Mutating an antibody Fv against a Coemansia GSKIP domain-containing protein

The target, a GSKIP domain-containing protein from Coemansia (possibly one domain of it): MPNFRTKKGLLEEFSTELRDHAYGIKSYTTPVVFVEQPLKAESVVILLSGTKVVVALDTSGYTARSSTNSSSVVSGTPLDKHAKKPFETLTALLLALSPEFNQAMHNLISSRLLALQETKMNQS

The starting Fv, numbered sequentially along each chain (H: marks heavy, L: light, and unprefixed residues are the target's): VH: QVQLVESGGGVVKPGGSLRVSCVVSGFTFGINIIHWVRQAPGKGLEWVSSIILGGGTTNYAESVKGRFTISRDNAKNSLYLQMNSLRAEDTAVYYCARDPVLSIRYIYFDPWGQGTLVTVSS VL: QAVVTQPPSVSGAPGQRVIISCTGSGSNIGAGNYVHWYQQLPGTAPKLLIYGNNKRPSGVPDRFSGSKSGTSASLAITGLQAEDEADYYCQSLDNSYTLVFGGGTKLTVL

The two are predicted to dock like this:
Amino acid sequence: MPNFRTKKGLLEEFSTELRDHAYGIKSYTTPVVFVEQPLKAESVVILLSGTKVVVALDTSGYTARSSTNSSSVVSGTPLDKHAKKPFETLTALLLALSPEFNQAMHNLISSRLLALQETKMNQS
Amino acid sequence: QVQLVESGGGVVKPGGSLRVSCVVSGFTFGINIIHWVRQAPGKGLEWVSSIILGGGTTNYAESVKGRFTISRDNAKNSLYLQMNSLRAEDTAVYYCARDPVLSIRYIYFDPWGQGTLVTVSS
Amino acid sequence: QAVVTQPPSVSGAPGQRVIISCTGSGSNIGAGNYVHWYQQLPGTAPKLLIYGNNKRPSGVPDRFSGSKSGTSASLAITGLQAEDEADYYCQSLDNSYTLVFGGGTKLTVL
Repeated sequence: MPNFRTKKGLLEEFSTELRDHAYGIKSYTTPVVFVEQPLKAESVVILLSGTKVVVALDTSGYTARSSTNSSSVVSGTPLDKHAKKPFETLTALLLALSPEFNQAMHNLISSRLLALQETKMNQS
Repeated sequence: QVQLVESGGGVVKPGGSLRVSCVVSGFTFGINIIHWVRQAPGKGLEWVSSIILGGGTTNYAESVKGRFTISRDNAKNSLYLQMNSLRAEDTAVYYCARDPVLSIRYIYFDPWGQGTLVTVSS
Repeated sequence: QAVVTQPPSVSGAPGQRVIISCTGSGSNIGAGNYVHWYQQLPGTAPKLLIYGNNKRPSGVPDRFSGSKSGTSASLAITGLQAEDEADYYCQSLDNSYTLVFGGGTKLTVL
């Protein structure tokens, strides 16, 4: 579990995680502190589908909510089912919300797995 | 919680074949990769092979490529490492280990199985 | 020939602090790649001790800590106990997507 008792630590963690997941989302805004007590930051994330979600990070983990009230959240959708539940990692949140992220991550991990190598003895 | 149990180790002559198994339970949500990592007696850790669950993508260390085949049987929640043309240097404890795939920047192993010993000896 | 190197052995008395080093290069640890640490008790499988340079999984005591600086990483064990006697391995990934393990360090508790 990450430990971010400071504003700087929270923003560094969130920014690093967003950057590491950029392959599987359209875009994200630079995280900003939403609430300082308790400490919470938010980023507006555009999923590969075009759906806008507000992703928040605090000591309980990652959560998401719709950036609009009516047209973006339909009953029974992944966002509706998971909007209240914190996730331990940004990866887990995005996998729950976005089939397109799941596919992008699978493709990237498959490509990296095919590139995986054992340590070579020879060099020069 | 994820648990991994290996079996099928034993003594085999050089040039022989052996299949080791890894039973996986307690799958977590998301993408899971299982790796085979081996440890020769008194030596360090060496990656052998990997399989992505759900997608079937596999890879092998150059030292075993063409001789070892990783496969799965989803009905039995089992992974197999078929080892052919075995050599003395393949003698090791073979572990299966999960890569939780929490980030593309991490490859680490948690948990590990208990291991199964393969001895290649005349 | 490990691409990342560890001292073959370290020792300490109960209650002391020991540090186990993992020395790499600009293509692995120095390129910003993460370091992970495993504890292997005699006769057992490795167990994850530290991941992502400095993160402890649930169940690992806080007397174990990891750090990374430049091309090297360190595992620190404070309040050394007899049960800490084990082999310790560091592990990373280099820029060519090569999995690198250290050769291991045997910790002896005196």

All structures and binding outcomes here were computed, and none was measured in an experiment.

1. The first mutant combined H:L102R, H:S103N and H:I104V in CDR-H3. H:Leu102 had a backbone hydrogen bond to Thr91, H:Ser103 grazed Asp20, and H:Ile104 packed against Tyr23, Leu108, Ile109 and Arg112. What followed for predicted binding was impairment, so the starting design remained the running best. No reliable pose emerged, leaving no contacts to explain the loss.

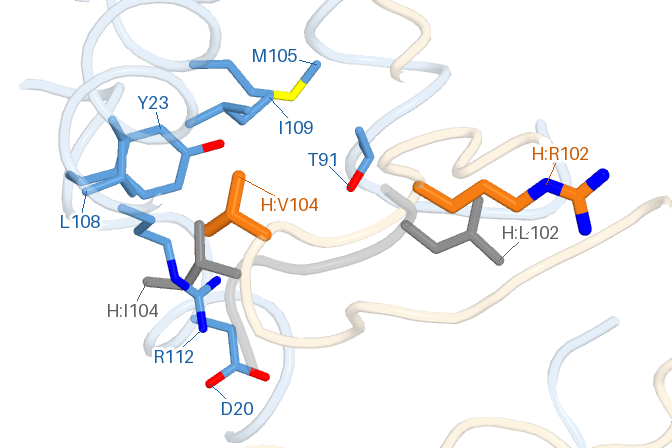
H:I104V and H:L102R near Tyr23, Thr91, Leu108 and Ile109, with old side chains gray, new ones orange and target residues blue. Dashes in these pictures mark polar contacts in a single prediction; the text follows the consensus of the predictions, so the two can differ.

2. H:I51Y and H:S103R replaced residues that only brushed Leu113 and Asp20, respectively. It seemed that the pair left predicted affinity far lower. The complex could not be modelled with confidence. Both mutations added bulk, which may have crowded the loops or the interface.

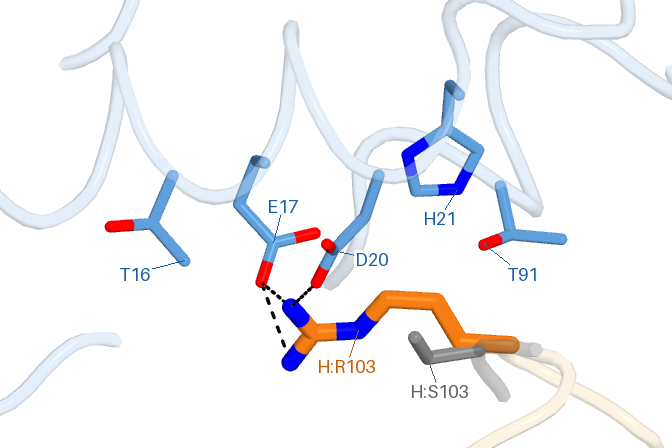
H:S103R near Glu17, Asp20 and His21.

3. H:S103N and H:I104V came next with H:R105N. Besides the contacts described for the first two positions, H:Arg105 had a salt bridge with Asp20 but sat near the like-charged Arg19. The trio rendered the binder more potent in the prediction, and it became the running best. H:Asn103, H:Asn105 and L:Tyr34 all hydrogen-bonded to Asp20, and H:Asn105 also reached Arg112. H:Val104 packed on Tyr23, Met105, Leu108 and Ile109, its backbone bonding to Arg112, while H:Thr57 let go of Ser110. A neutral amide can both donate and accept hydrogen bonds, which plausibly suited this patch of mixed charge better than arginine did.

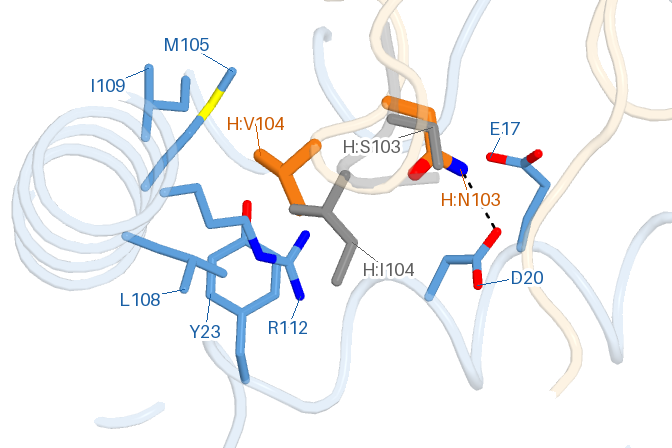
H:I104V and H:S103N near Asp20, Tyr23, Leu108 and Arg112.

4. H:N59A and H:I107M changed an asparagine that hydrogen-bonded to the backbone of Leu113, Leu114 and Leu116, and an isoleucine that lay against Leu116. Bearing these substitutions, the binder was predicted to bind with about unchanged strength, and neither was kept. H:Ala59 made only glancing contact and H:Met107 nothing steady. The pose shifted, however, and new hydrogen bonds from the H:Tyr60 backbone to Gln117 and from H:Tyr106 to Glu17 may have compensated.

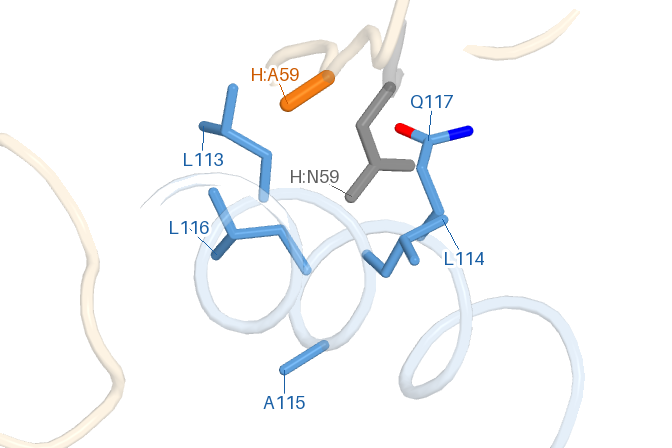
H:N59A near Leu113, Leu114, Leu116 and Gln117.

5. This mutant carried L:Y34S, L:S96P and L:Y97A. L:Tyr34 had packed on Thr16 and Asp20, hydrogen-bonding to the latter. L:Ser96 and L:Tyr97 both bonded to Gln117 through their backbones, and L:Tyr97 also bonded to Arg112 and lay against Arg112, Ala115 and Leu116. The takeaway was that predicted binding deteriorated sharply, with no trustworthy pose. Removing both aromatic rings probably cost packing, and proline may have distorted CDR-L3.

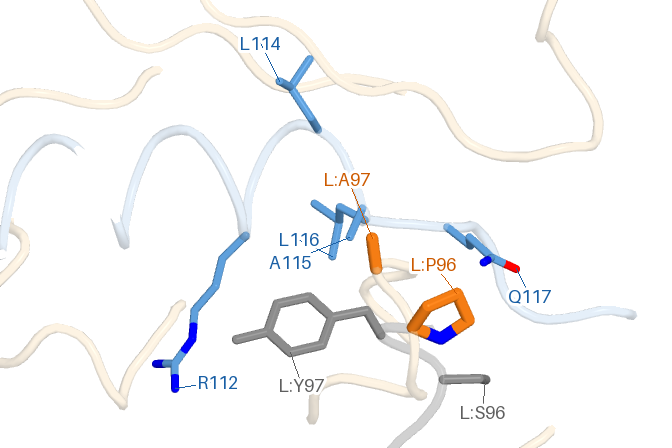
L:Y97A and L:S96P overlaid on the earlier design's pose, near Arg112, Leu116 and Gln117.

6. H:V104I and H:N105R restored the starting residues at the hydrophobic patch around Tyr23 and beside Asp20 and Arg112, while L:Y97F removed a hydroxyl from the tyrosine bonded to Arg112. For this variant, binding was expected to be weaker than the running best's. H:Ile104 kept most of the packing but missed Met105. H:Arg105 regained its salt bridge along with its awkward neighbor Arg19, and L:Phe97 lost the Arg112 hydrogen bond and the Leu116 contact. The salt bridge apparently did not make up for these combined losses.

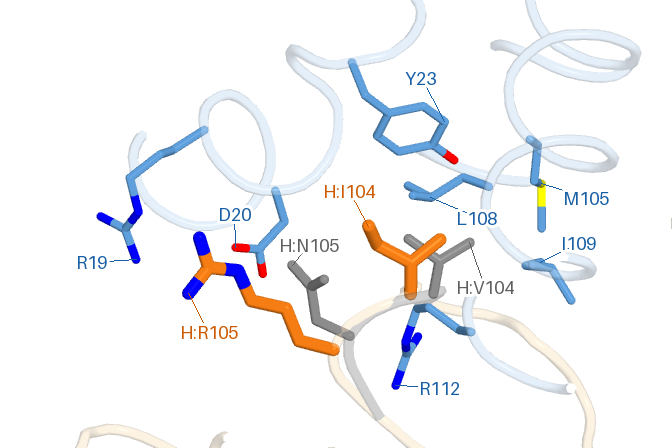
H:V104I and H:N105R near Arg19, Asp20, Tyr23 and Arg112.

7. The binder was changed by H:I51P, L:L99M and L:V100F. H:Ile51 and L:Val100 had just skimmed Leu113 and Thr119, respectively, and the L:Leu99 backbone bonded to Gln117 and Thr119. What followed was severe impairment of predicted binding, without a dependable pose. Proline lacks a backbone NH and may have disrupted the strand entering CDR-H2, though the light-chain mutations could also have been responsible.

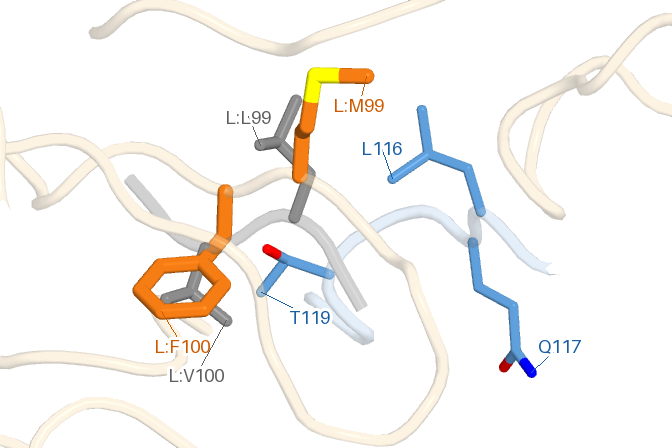
L:L99M and L:V100F overlaid on the earlier design's pose, near Leu116, Gln117 and Thr119.

8. L:L93F and L:L99I altered a leucine that barely reached Leu116 and the one whose backbone held Gln117 and Thr119. These appeared to leave modelled affinity much lower. L:Phe93 packed on Leu116, but the pose moved, L:Ile99 had no stable contact, and H:Trp47 lost Leu116 and Gln117. The larger ring or the beta-branched isoleucine may have displaced this stretch of the target.

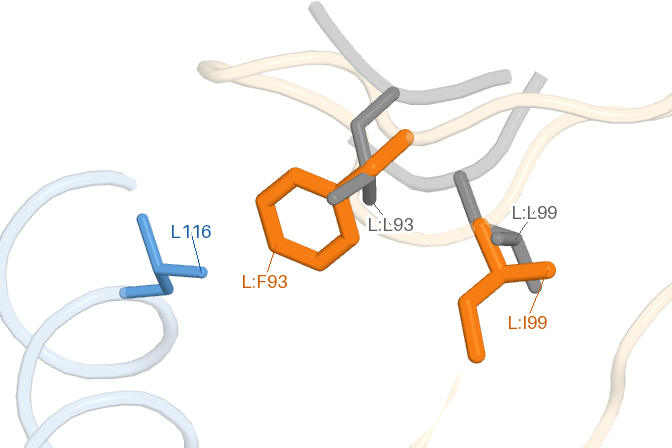
L:L99I and L:L93F near Leu116, with the old binder overlaid on the new pose.

9. H:I31V and H:V104D were combined with L:Y97F. H:Ile31 had packed on Met105, His106 and Ile109, H:Val104 on the neighboring hydrophobic patch, and L:Tyr97 on Arg112, Ala115 and Leu116. The mutations rendered the binder far less potent in the prediction, and no pose was convincing. My main suspect was H:Asp104, since burying a carboxylate among hydrophobic side chains is costly, but it was not tested alone.

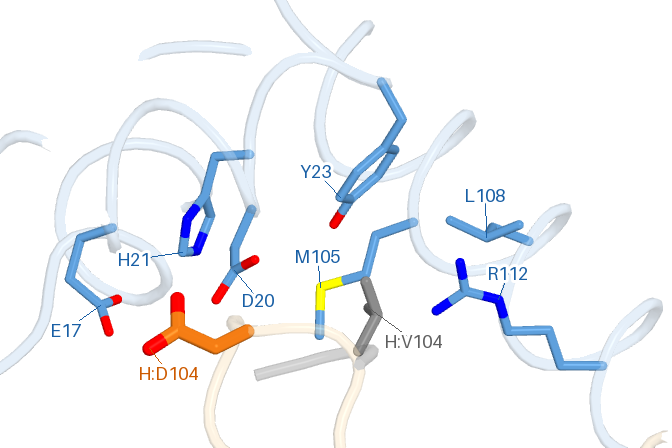
H:V104D overlaid on the earlier design's pose, near Asp20, Tyr23, Met105 and Leu108.

10. H:I31N, H:I107W and L:Y34T replaced the isoleucine on Met105, His106 and Ile109, the isoleucine on Leu116, and the tyrosine on Thr16 and Asp20. With these substitutions, the binder was predicted to bind much less strongly. In a shifted pose, H:Asn31 hydrogen-bonded to Asn102 and His106 but left Ile109, H:Trp107 lay on Leu113, and L:Thr34 made no lasting contact. H:Lys65 also approached the like-charged Lys120. The new hydrogen bonds probably could not repay the lost packing and the lost bond to Asp20.

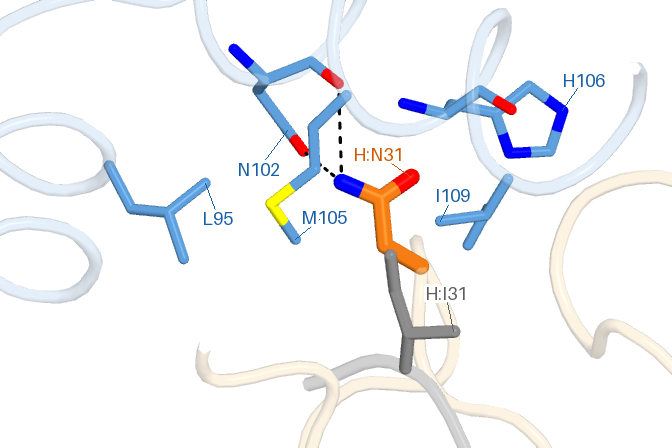
H:I31N near Asn102, Met105, His106 and Ile109.

11. H:L102R was paired with L:N54Y. H:Leu102 offered only its backbone bond to Thr91, and L:Asn54 had no consistent target contact. The takeaway was that predicted binding improved, making this the running best. H:Arg102 kept the Thr91 bond, packed on Thr89 and formed a salt bridge with Glu88. L:Tyr54 hydrogen-bonded to Glu13, and H:Asn103 picked up Glu17. Both longer side chains seemed to profit from reaching unused acidic residues. H:L102R had also been in mutant 1, where H:Arg105 was still present, so its value may have depended on its neighbors.

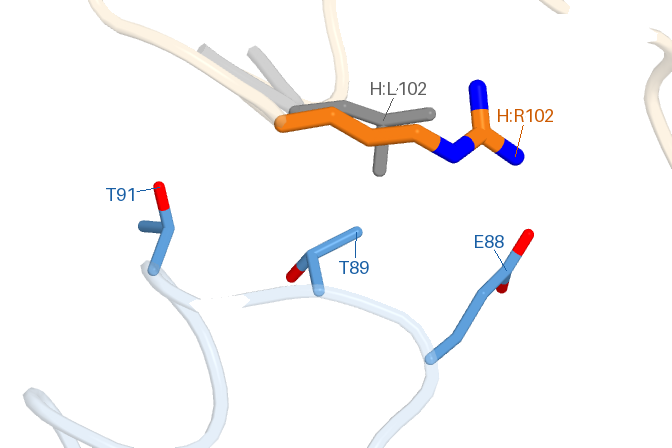
H:L102R near Glu88, Thr89 and Thr91.

12. H:I33L, H:S50K and L:Y54M changed residues that packed on Ile109, packed on Leu113 and bonded to Glu13, respectively. Binding was expected to be far weaker than the running best's. H:Leu33 and H:Lys50 kept their partners, L:Met54 traded Glu13 for a backbone bond to Asn3, and H:Trp47 lost Leu116 and Gln117. A lysine charge against hydrophobic Leu113 was a plausible culprit, perhaps compounded by the missing tyrosine.

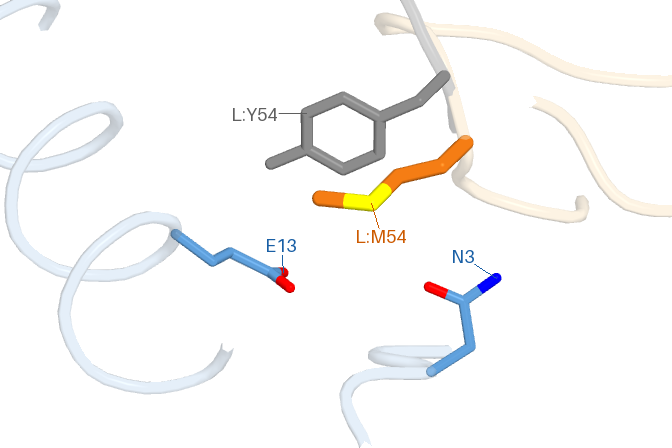
L:Y54M near Asn3 and Glu13.

13. The binder was changed by H:S50V, H:I52A and H:V104F. H:Ser50 had touched Leu113, H:Ile52 had covered Ile109, Ser110 and Leu113, and H:Val104 had occupied the Tyr23 patch. What followed for predicted binding was a large impairment. H:Val50 still met Leu113, but H:Ala52 hardly reached it. H:Phe104 packed on the patch without the backbone bond to Arg112, and neighboring CDR-H3 residues lost contacts with Thr89, Glu17 and Arg112. The ring probably pushed the loop out of place, while alanine left a gap.

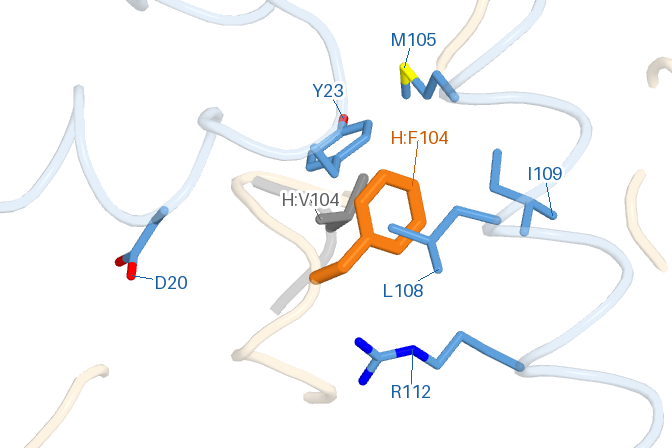
H:V104F near Tyr23, Met105, Leu108, Ile109 and Arg112.

14. This mutant carried H:I31V, H:V101L and L:L93V. H:Ile31 and H:Val101 both packed on Met105 and Ile109, the former also on His106, and L:Leu93 grazed Leu116. It seemed that these left predicted affinity higher, and the mutant became the running best. The pose shifted: H:Val31 held His106 and Ile109, H:Leu101 held Ile109, L:Val93 had no steady contact, and H:Asn105 packed on Asp20. The contacts did not readily explain the gain. H:Trp47 lost Leu116 and Gln117 here too, so that loss alone was a poor explanation for mutants 8 and 12.

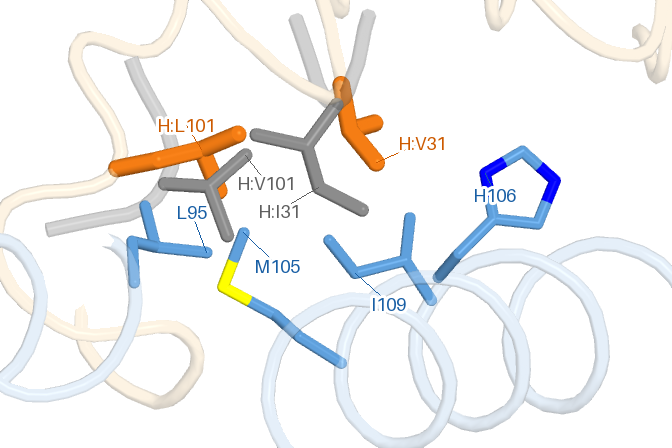
H:I31V and H:V101L near Met105, His106 and Ile109.

15. H:G55A, H:N105F and L:S96T replaced a glycine brushing His106, the asparagine bonded to Asp20 and Arg112, and a serine now only skimming Leu116 and Thr119. They rendered the binder neither more nor less potent in the prediction and were not kept. H:Ala55 and L:Thr96 stayed marginal, while H:Phe105 packed on Asp20, Tyr23 and Leu108, and H:Ile107 met Arg112. Added packing may have offset the lost hydrogen bonds.

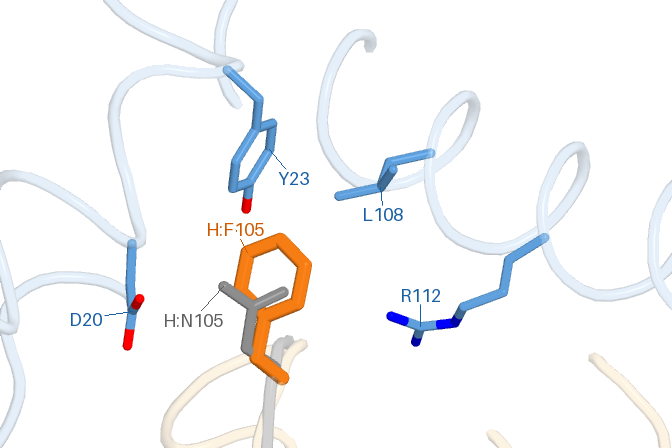
H:N105F near Asp20, Tyr23, Leu108 and Arg112.

16. H:R102K and L:S96N changed the arginine engaging Glu88, Thr89 and Thr91 and the serine near Leu116 and Thr119. Bearing these, the binder had about the same predicted strength, so the running best stood. H:Lys102 reproduced the arginine's contacts, suggesting that a long, positive side chain was what mattered. The pose shifted and the L:Asn96 backbone bonded to Gln117, with no net benefit.

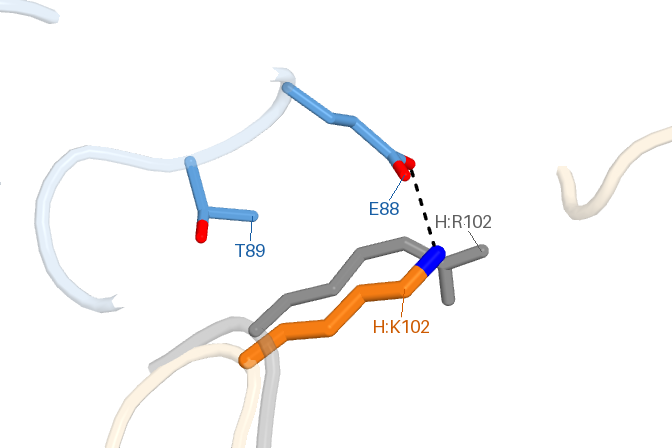
H:R102K near Glu88 and Thr89.

17. H:I52V shortened the side chain on Ile109, Ser110 and Leu113, and L:Y54F removed the hydroxyl from a tyrosine that bonded to Glu13 and packed on Pro2. The takeaway was that predicted binding held roughly steady, and neither was adopted. H:Val52 made only light contact, L:Phe54 had nothing stable, and H:Thr57 picked up Ser110. The Glu13 bond was apparently dispensable, hinting that H:Arg102 had contributed more to mutant 11.

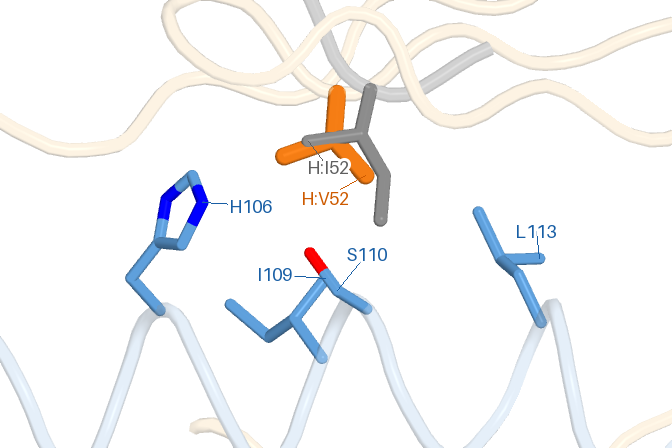
H:I52V near His106, Ile109, Ser110 and Leu113.

The overall best was mutant 14, with a confidently modelled interface and far better predicted binding than the start. It carried H:I31V, H:V101L, H:L102R, H:S103N, H:I104V, H:R105N, L:N54Y and L:L93V.

Its sequence: VH: QVQLVESGGGVVKPGGSLRVSCVVSGFTFGVNIIHWVRQAPGKGLEWVSSIILGGGTTNYAESVKGRFTISRDNAKNSLYLQMNSLRAEDTAVYYCARDPLRNVNYIYFDPWGQGTLVTVSS VL: QAVVTQPPSVSGAPGQRVIISCTGSGSNIGAGNYVHWYQQLPGTAPKLLIYGNYKRPSGVPDRFSGSKSGTSASLAITGLQAEDEADYYCQSVDNSYTLVFGGGTKLTVL

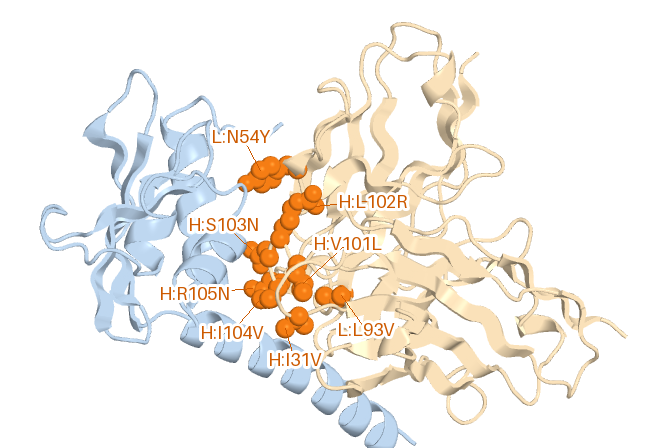
The final complex, with the target pale blue, the binder pale orange and side chains differing from the start as orange spheres.

For this target, the predictions favored medium-sized aliphatic side chains along the helix bearing Leu108, Ile109 and Leu113. H:Val31, H:Ile33, H:Ile52 and H:Leu101 converged on Ile109, and H:Val104 fitted between it, Tyr23 and Leu108.

On the acidic surface they favored hydrogen-bond donors and well-placed positive charge. H:Asn103, H:Asn105 and L:Tyr34 gathered on Asp20, H:Tyr106 met Glu17, L:Lys55 paired with Glu13 and Glu17, and either arginine or lysine at H:102 reached Glu88. H:105 also accommodated phenylalanine, and L:Tyr97 provided packing on Arg112. Contacts around Gln117 varied with the pose and were a poor guide.

The predictions disfavored mutants with aspartate or phenylalanine at H:104, lysine at H:50, arginine at H:105 beside Arg19, tyrosine or proline at H:51, or small residues replacing L:Tyr34 or L:Tyr97. Mutations were always tested together, so these were suspects rather than isolated causes.